# Fitting an antibody to serine acetyltransferase

This site on a Bacillota serine acetyltransferase poses a problem of mixed chemistry. It is made mostly of loops, where lysines and acidic residues sit among hydrophobic side chains and exposed backbone. A binder that covers these groups must replace the water around them with suitable partners.

Target sequence: MNSIDSGLSIAHYGLLTIGNCKIGKNCRIQEGVNIGSTSGDIKAATIGDNVFVGTGAKIIGNIKIADNVVIGAGSVVTKSILEEGVTYAGVPARKISNNDSKKFIDSRLID

Starting antibody Fv: VH: EVQLVESGGGLMRPGGSLKLSCAASGFTFSDYDMSWVRQTPEKRLEWVAYIYYDGDEKYYADTEKGRFTISRDNAKNTLYLQLSSLKIEDTAMYYCVRGNQDWPDFLYWGQGTSVTVSS VL: DIKMTQSPSSMYASLGERVTFTCKASQDISDFVSWFQQRPGKSPKTLIYRASNLMDGVPSRFSGSGSGQDYSLTISSLEYEDMGVYFCLQNYSVPFTFGGGTKLELK

The predicted pose of the binder on its target:
Amino acid sequence: MNSIDSGLSIAHYGLLTIGNCKIGKNCRIQEGVNIGSTSGDIKAATIGDNVFVGTGAKIIGNIKIADNVVIGAGSVVTKSILEEGVTYAGVPARKISNNDSKKFIDSRLID
Amino acid sequence: EVQLVESGGGLMRPGGSLKLSCAASGFTFSDYDMSWVRQTPEKRLEWVAYIYYDGDEKYYADTEKGRFTISRDNAKNTLYLQLSSLKIEDTAMYYCVRGNQDWPDFLYWGQGTSVTVSS
Amino acid sequence: DIKMTQSPSSMYASLGERVTFTCKASQDISDFVSWFQQRPGKSPKTLIYRASNLMDGVPSRFSGSGSGQDYSLTISSLEYEDMGVYFCLQNYSVPFTFGGGTKLELK
């Protein structure tokens, strides 16, 4: 069973697959994103507040994504992201900057 | 049975260096994230460092991250902590802690190795 | 940094009594709390992870509860072997931080 807190925004139409995950407040998930579990586990990711997930990203496994994280388009995240307010991208995803998600989440919700 | 045995502690002067080891057995070491946690003489617990199961990423507790380096040798089933530029406040019992594969958990603790830094 | 506050620093209780330890986080940590027991002279032992999951081999008299910022560890009926110090930890985000501990002594 998925658990999604308030403020989720799905920006575009397209294939979106969300497994048994938990998604915090004010997240923005673009089209083509998959959030799924791995073999032998029924849970998918636990995603914090104010997370931006770019188009086509894959978040795989029972992993934790910290608050205020940006996941770049097309990225494959297979390990937890434990530091708040950073940007990950790539295949496999790795930290590429200390930029947080504020500008991506927030043109409609911050104030 | 999960076993974690720390070694390498001792009495040091400020400014010195020391490398701690943790020998792991009873599980497939390369499947699990690992941490170092220390307990001060005042009995407070402080997380020190965390390393992914494959060594890919590392996290450190304080602004002096450059003084300590966590590493692992999965072929030898051994976790390490290199302590450099030691300070009196680094005096503590240092514990090796096994986490989980996908989570920063603290599930199994070793017996500890003592580090004392004094003038 | 997320601060974990445990109070009181010590408490007394009788055998068979229900005992509750509390831990408050400085922010919502979404159940990323673990509880540890440290008996006198021993290393810490994990009792509970992810707020409410009991480690294998831990007696069923131990349970964890709470949500958001407020978490509890409960011993339903205190036994002599339960004497020691109890710590909480948040593992929501780095740096991971422990509470100051609560020492449990028998009357």

Numbering runs sequentially along each chain. All structures and binding effects here are model predictions, so experiments might show something different. Each variant is made from, and compared with, the parent: the best design up to that point.

## The charged patches

Problem: How does a variant with heavy-chain D56→K in CDR-H2 and light-chain F32→L in CDR-L1 fare?

Solution: It ranks far lower. In the parent, D56 forms a salt bridge with target K79, and F32 rests against target T46 and K64. The variant cannot be placed reliably on the target. A lysine facing K79 would plausibly repel it, but the edits are not separated.

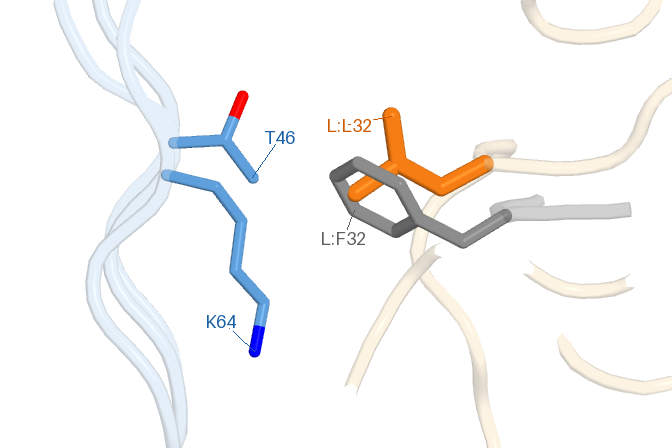
Light-chain F32→L beside target T46 and K64, with the old side chain gray, the new one orange and target residues blue. Throughout, dashed lines are the polar contacts of just the one model drawn; the text goes by what most predictions agree on, which may be fewer bonds.

Problem: What follows from light-chain Y92→L and F96→M, both in CDR-L3?

Solution: The pair is predicted to impair binding severely. Y92 lies against target K64 and D67, hydrogen-bonding to K64 through its backbone and also to D67, while F96 only grazes target L82. No dependable pose emerges. Losing tyrosine's ring and hydroxyl may be responsible, though methionine could contribute.

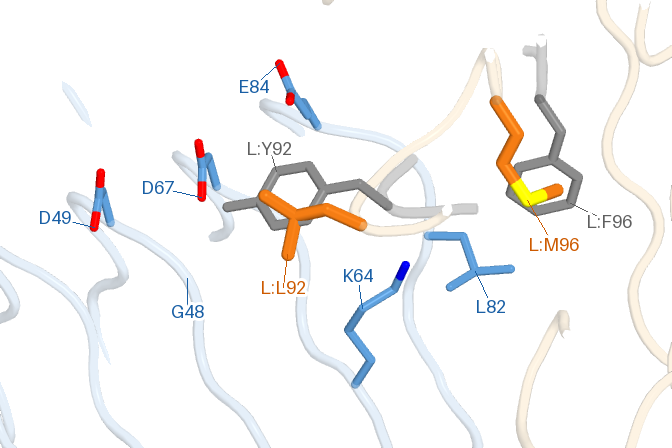
Light-chain Y92→L and F96→M near target K64, D67 and L82.

## The heavy-chain loops

Problem: What does heavy-chain D102→N in CDR-H3 do?

Solution: This variant ranks higher and becomes the parent. Aspartate offers only a backbone hydrogen bond to target S80. Asparagine keeps it, settles against target I63 and K79, and hydrogen-bonds to the backbone of target T78. The neutral amide probably suits this spot because it can donate hydrogen bonds and costs less to bury.

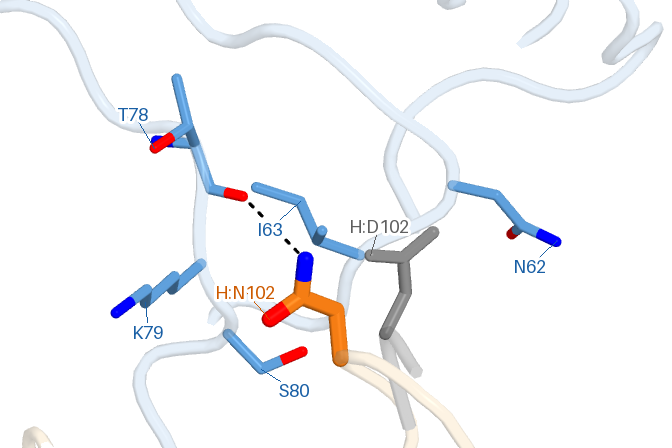
Heavy-chain D102→N among target I63, T78, K79 and S80.

Problem: What is the effect of heavy-chain D56→G?

Solution: It is expected to hurt greatly. D56 now makes salt bridges with target K79 and R94, and with glycine there the pose becomes uncertain. This lone edit suggests that the acid anchors CDR-H2, although glycine may also loosen the loop.

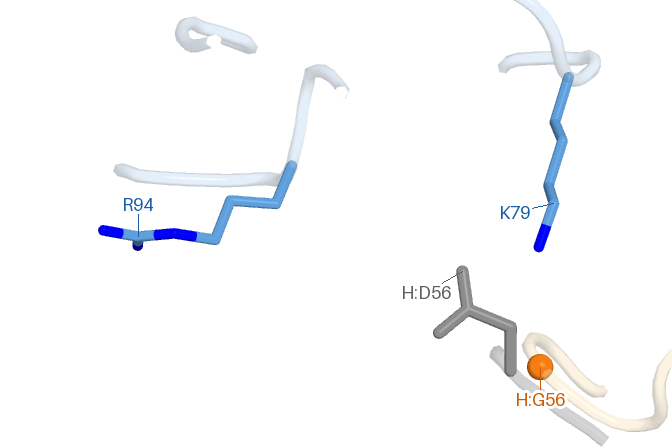
Heavy-chain D56→G opposite target K79 and R94.

## The light-chain edge and the central loops

Problem: How do light-chain R50→V in CDR-L2 and F96→L compare with the parent?

Solution: Together they rank lower. Valine removes a positive charge close to target K22, leucine gives up the faint touch on target L82, and neither holds a lasting contact. Light-chain Y92 also loses its backbone hydrogen bond to target K64. Any relief from repulsion seems to be outweighed.

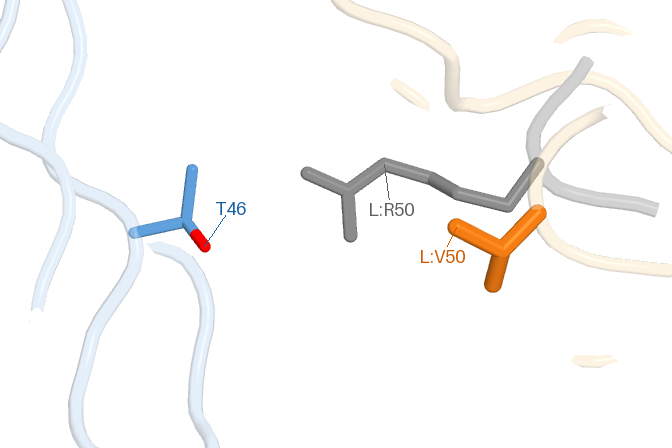
Light-chain R50→V, shown with target T46.

Problem: Suppose light-chain F96→L comes with Y92→F instead. What happens?

Solution: Predicted binding is sharply diminished, and no trustworthy pose is found. Phenylalanine keeps the ring but lacks the hydroxyl that can hydrogen-bond to target D67. The smaller side chain near target L82 may share the blame.

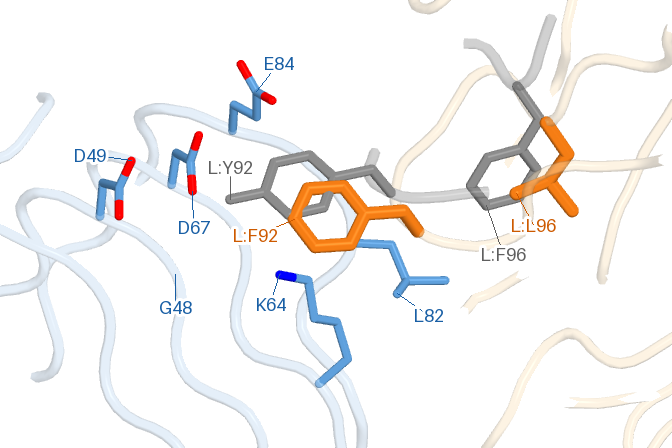
Light-chain Y92→F and F96→L near target K64, D67 and L82.

Problem: Where does heavy-chain N102→V rank?

Solution: It ranks lower. Valine touches only target N62, giving up asparagine's hydrogen bonds to target T78 and S80 and its fit against I63 and K79. A branched, nonpolar side chain appears poorly matched to this backbone-lined spot.

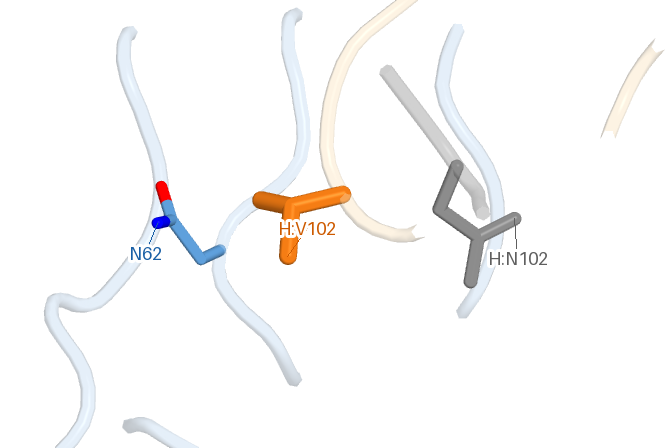
Heavy-chain N102→V near target N62, with the old binder laid onto the new pose.

Problem: What comes of heavy-chain Y50→S in CDR-H2 with light-chain V94→G in CDR-L3?

Solution: The combination is expected to hurt badly. Both original residues lean on target L82, and V94 also pairs backbones with it and touches target E83. The variant has no well-defined pose. Shrinking both side chains likely strips away the leucine's hydrophobic cover.

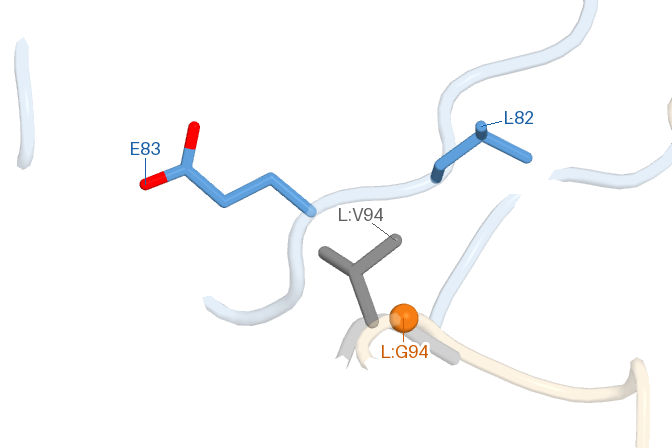
Light-chain V94→G beside target L82 and E83.

Problem: How does the design respond to light-chain F32→I and Y92→F?

Solution: These edits are predicted to impair binding. I32 still reaches target K64 but leaves T46. F92 stays against target K64 and D67 without the former hydrogen bonds, and light-chain R50 comes close to the like-charged target K43. Nonpolar contact alone seems a poor substitute here.

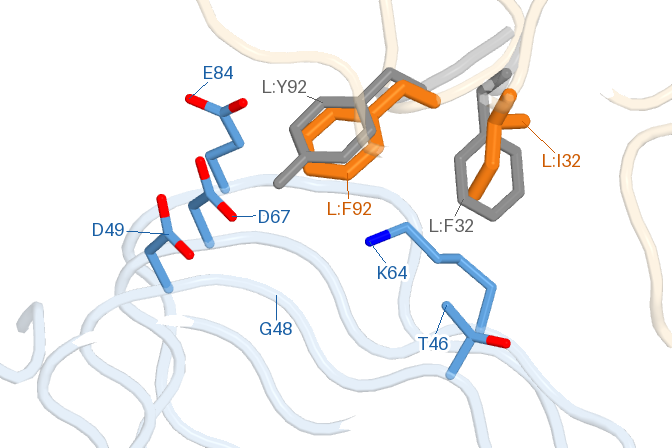
Light-chain F32→I and Y92→F around target T46, K64 and D67.

## The surface around target N62, K64 and S80

Problem: What is the result of heavy-chain Y52→F in CDR-H2 plus W103→Q in CDR-H3?

Solution: The pair is predicted to boost binding, and both edits are carried forward. F52 loses tyrosine's hydrogen bond to the target S80 backbone but lies against K79 and S80. Q103 trades tryptophan's broad contact with target T46, N62, I63 and K64 for hydrogen bonds to N62 and its backbone. An amide may suit this polar patch, but neither edit can be credited alone.

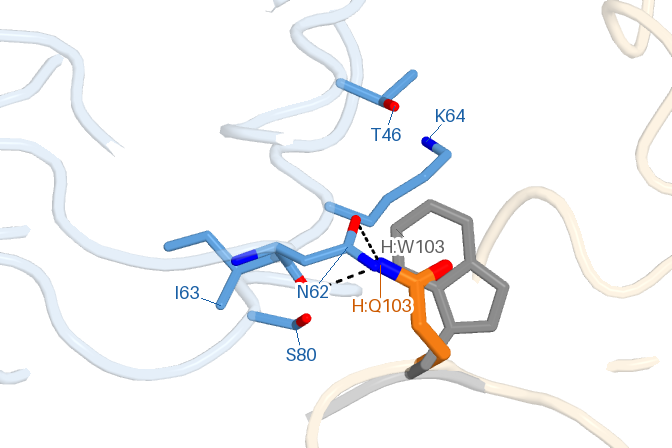
Heavy-chain W103→Q near target T46, N62, I63 and K64.

Problem: How do heavy-chain G99→D in CDR-H3 and light-chain F32→E perform?

Solution: The variant ranks higher and is the new parent. E32 replaces the ring's contact with target T46 and K64 with a salt bridge to K64. Light-chain N91 takes over from Y92 in hydrogen-bonding to that lysine, and light-chain S30 gains a hydrogen bond to target K22. Heavy-chain N102 trades its bond to target T78 for closer contact with S80. Charge pairing is a plausible cause, though position 99, with no persistent target contact before or after, could act indirectly.

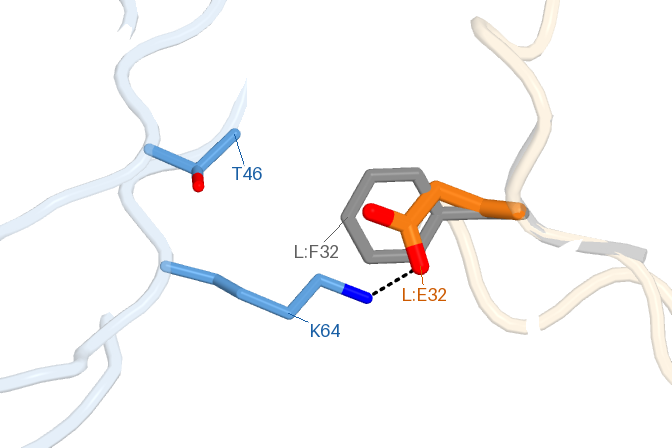
Light-chain F32→E beside target T46 and K64.

Problem: What does heavy-chain N102→L do?

Solution: It ranks much lower. Leucine meets target N62 and I63 and keeps the backbone hydrogen bond to S80, but loses the other bonds to S80 and the contact with K79. Similar bulk apparently cannot replace the amide.

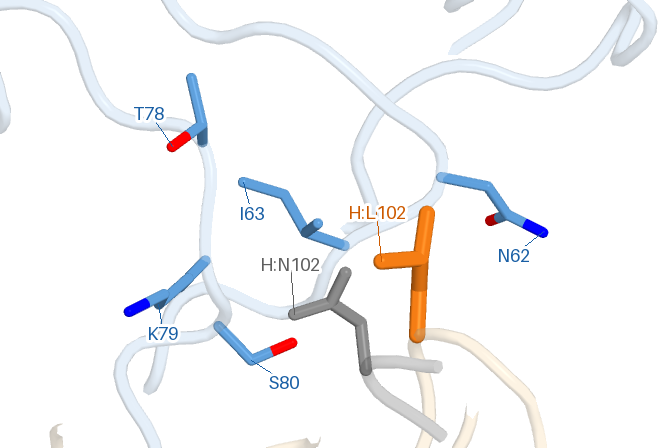
Heavy-chain N102→L among target N62, I63, K79 and S80.

Problem: What happens with heavy-chain P104→N in CDR-H3 and light-chain Y92→W?

Solution: The ranking is essentially unchanged, so the parent stays. N104 keeps proline's contact with target L82 and adds a hydrogen bond to K64. W92 leaves target D67 to spread over T46, G48, K64 and I65. Elsewhere, light-chain Q27 gains a bond to target E84, while heavy-chain Y50 loses touch with L82. Gains and losses may cancel.

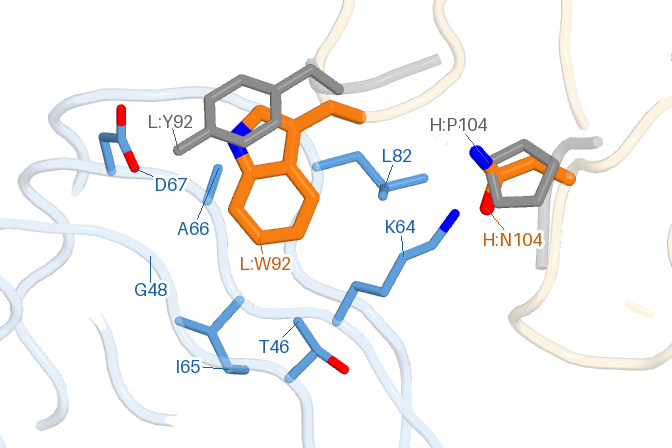
Light-chain Y92→W and heavy-chain P104→N near target K64, D67 and L82.

Problem: How do heavy-chain Y59→N in CDR-H2 and N102→A fare?

Solution: They are predicted to diminish binding greatly. Y59 covers target L82 and hydrogen-bonds to its backbone and to Y88, whereas N59 merely brushes L82. A102 retains only the backbone bond to target S80, and light-chain V94 loses its backbone pairing with L82. Either shortened side chain could be responsible.

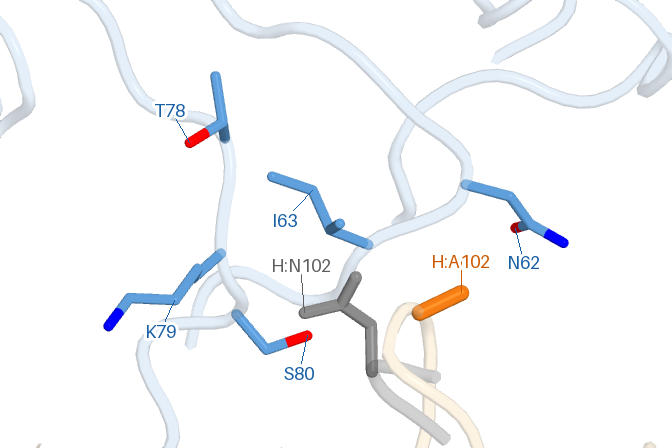
Heavy-chain N102→A near target I63, K79 and S80.

Problem: What is the effect of heavy-chain N102→Y?

Solution: It is expected to hurt considerably. Tyrosine lies against target N62 and keeps only the backbone bond to S80, while heavy-chain Q103 loses its bond to the N62 backbone. New contacts elsewhere, including a salt bridge from light-chain D28 to target K25, do not compensate. The ring is probably too large to sit where the amide does.

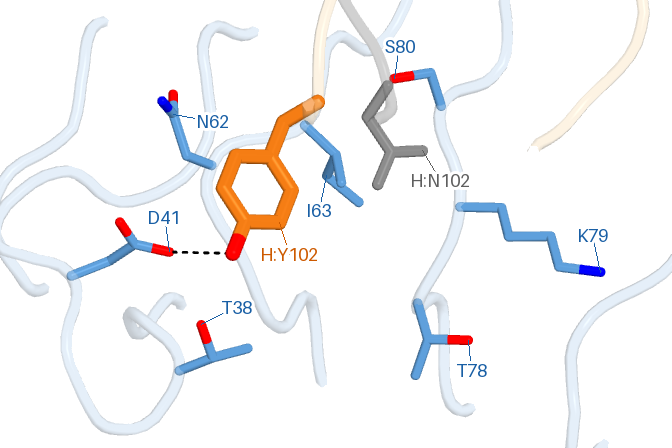
Heavy-chain N102→Y near target N62, K79 and S80.

Problem: Where does heavy-chain Q103→E rank?

Solution: It ranks lower. Glutamate still hydrogen-bonds to target N62 but no longer to its backbone. The shape is nearly the same, so the likely cause is exchanging a hydrogen-bond donor for a charge.

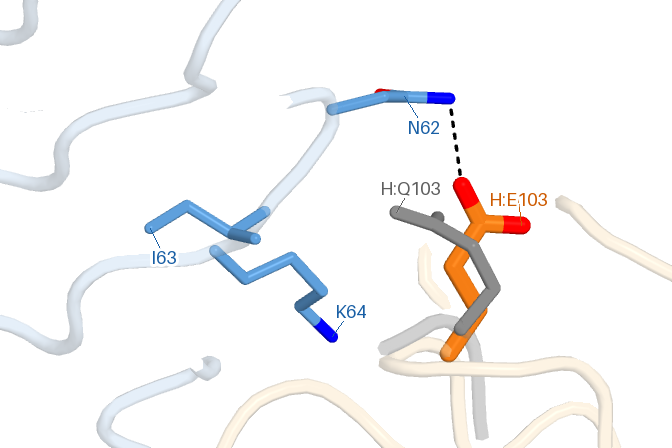
Heavy-chain Q103→E beside target N62, I63 and K64.

## What the target wants

The best design carries heavy-chain Y52→F, G99→D, D102→N and W103→Q, with light-chain F32→E. It ranks far higher than the start, and its interface is predicted with confidence.

Final sequence: VH: EVQLVESGGGLMRPGGSLKLSCAASGFTFSDYDMSWVRQTPEKRLEWVAYIFYDGDEKYYADTEKGRFTISRDNAKNTLYLQLSSLKIEDTAMYYCVRDNQNQPDFLYWGQGTSVTVSS VL: DIKMTQSPSSMYASLGERVTFTCKASQDISDEVSWFQQRPGKSPKTLIYRASNLMDGVPSRFSGSGSGQDYSLTISSLEYEDMGVYFCLQNYSVPFTFGGGTKLELK

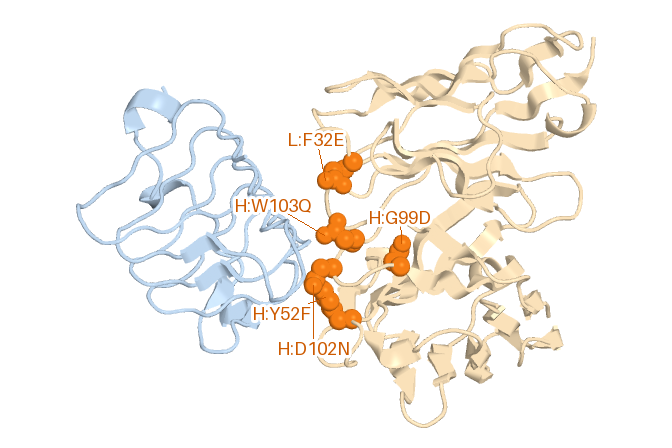
The final complex, with the target pale blue, the binder pale orange and side chains that differ from the start as orange spheres.

The predictions favor neutral amides in CDR-H3: asparagine at heavy-chain 102 against target S80, and glutamine at 103 beside target N62. They also favor acids facing the target's positive charges, with heavy-chain D54 and D56 by K79 and R94, and light-chain E32 by K64.

Paired edits suggest keeping target L82 enclosed by heavy-chain Y50 and Y59 and light-chain V94 and F96. They also point to a large aromatic with a hydrogen-bond donor at light-chain 92, such as the tyrosine that meets target D67.

The changes to avoid, on these predictions, are removing the acid at heavy-chain 56, placing acidic, nonpolar or bulky side chains at 102, introducing an acid at 103, and thinning the cover over target L82.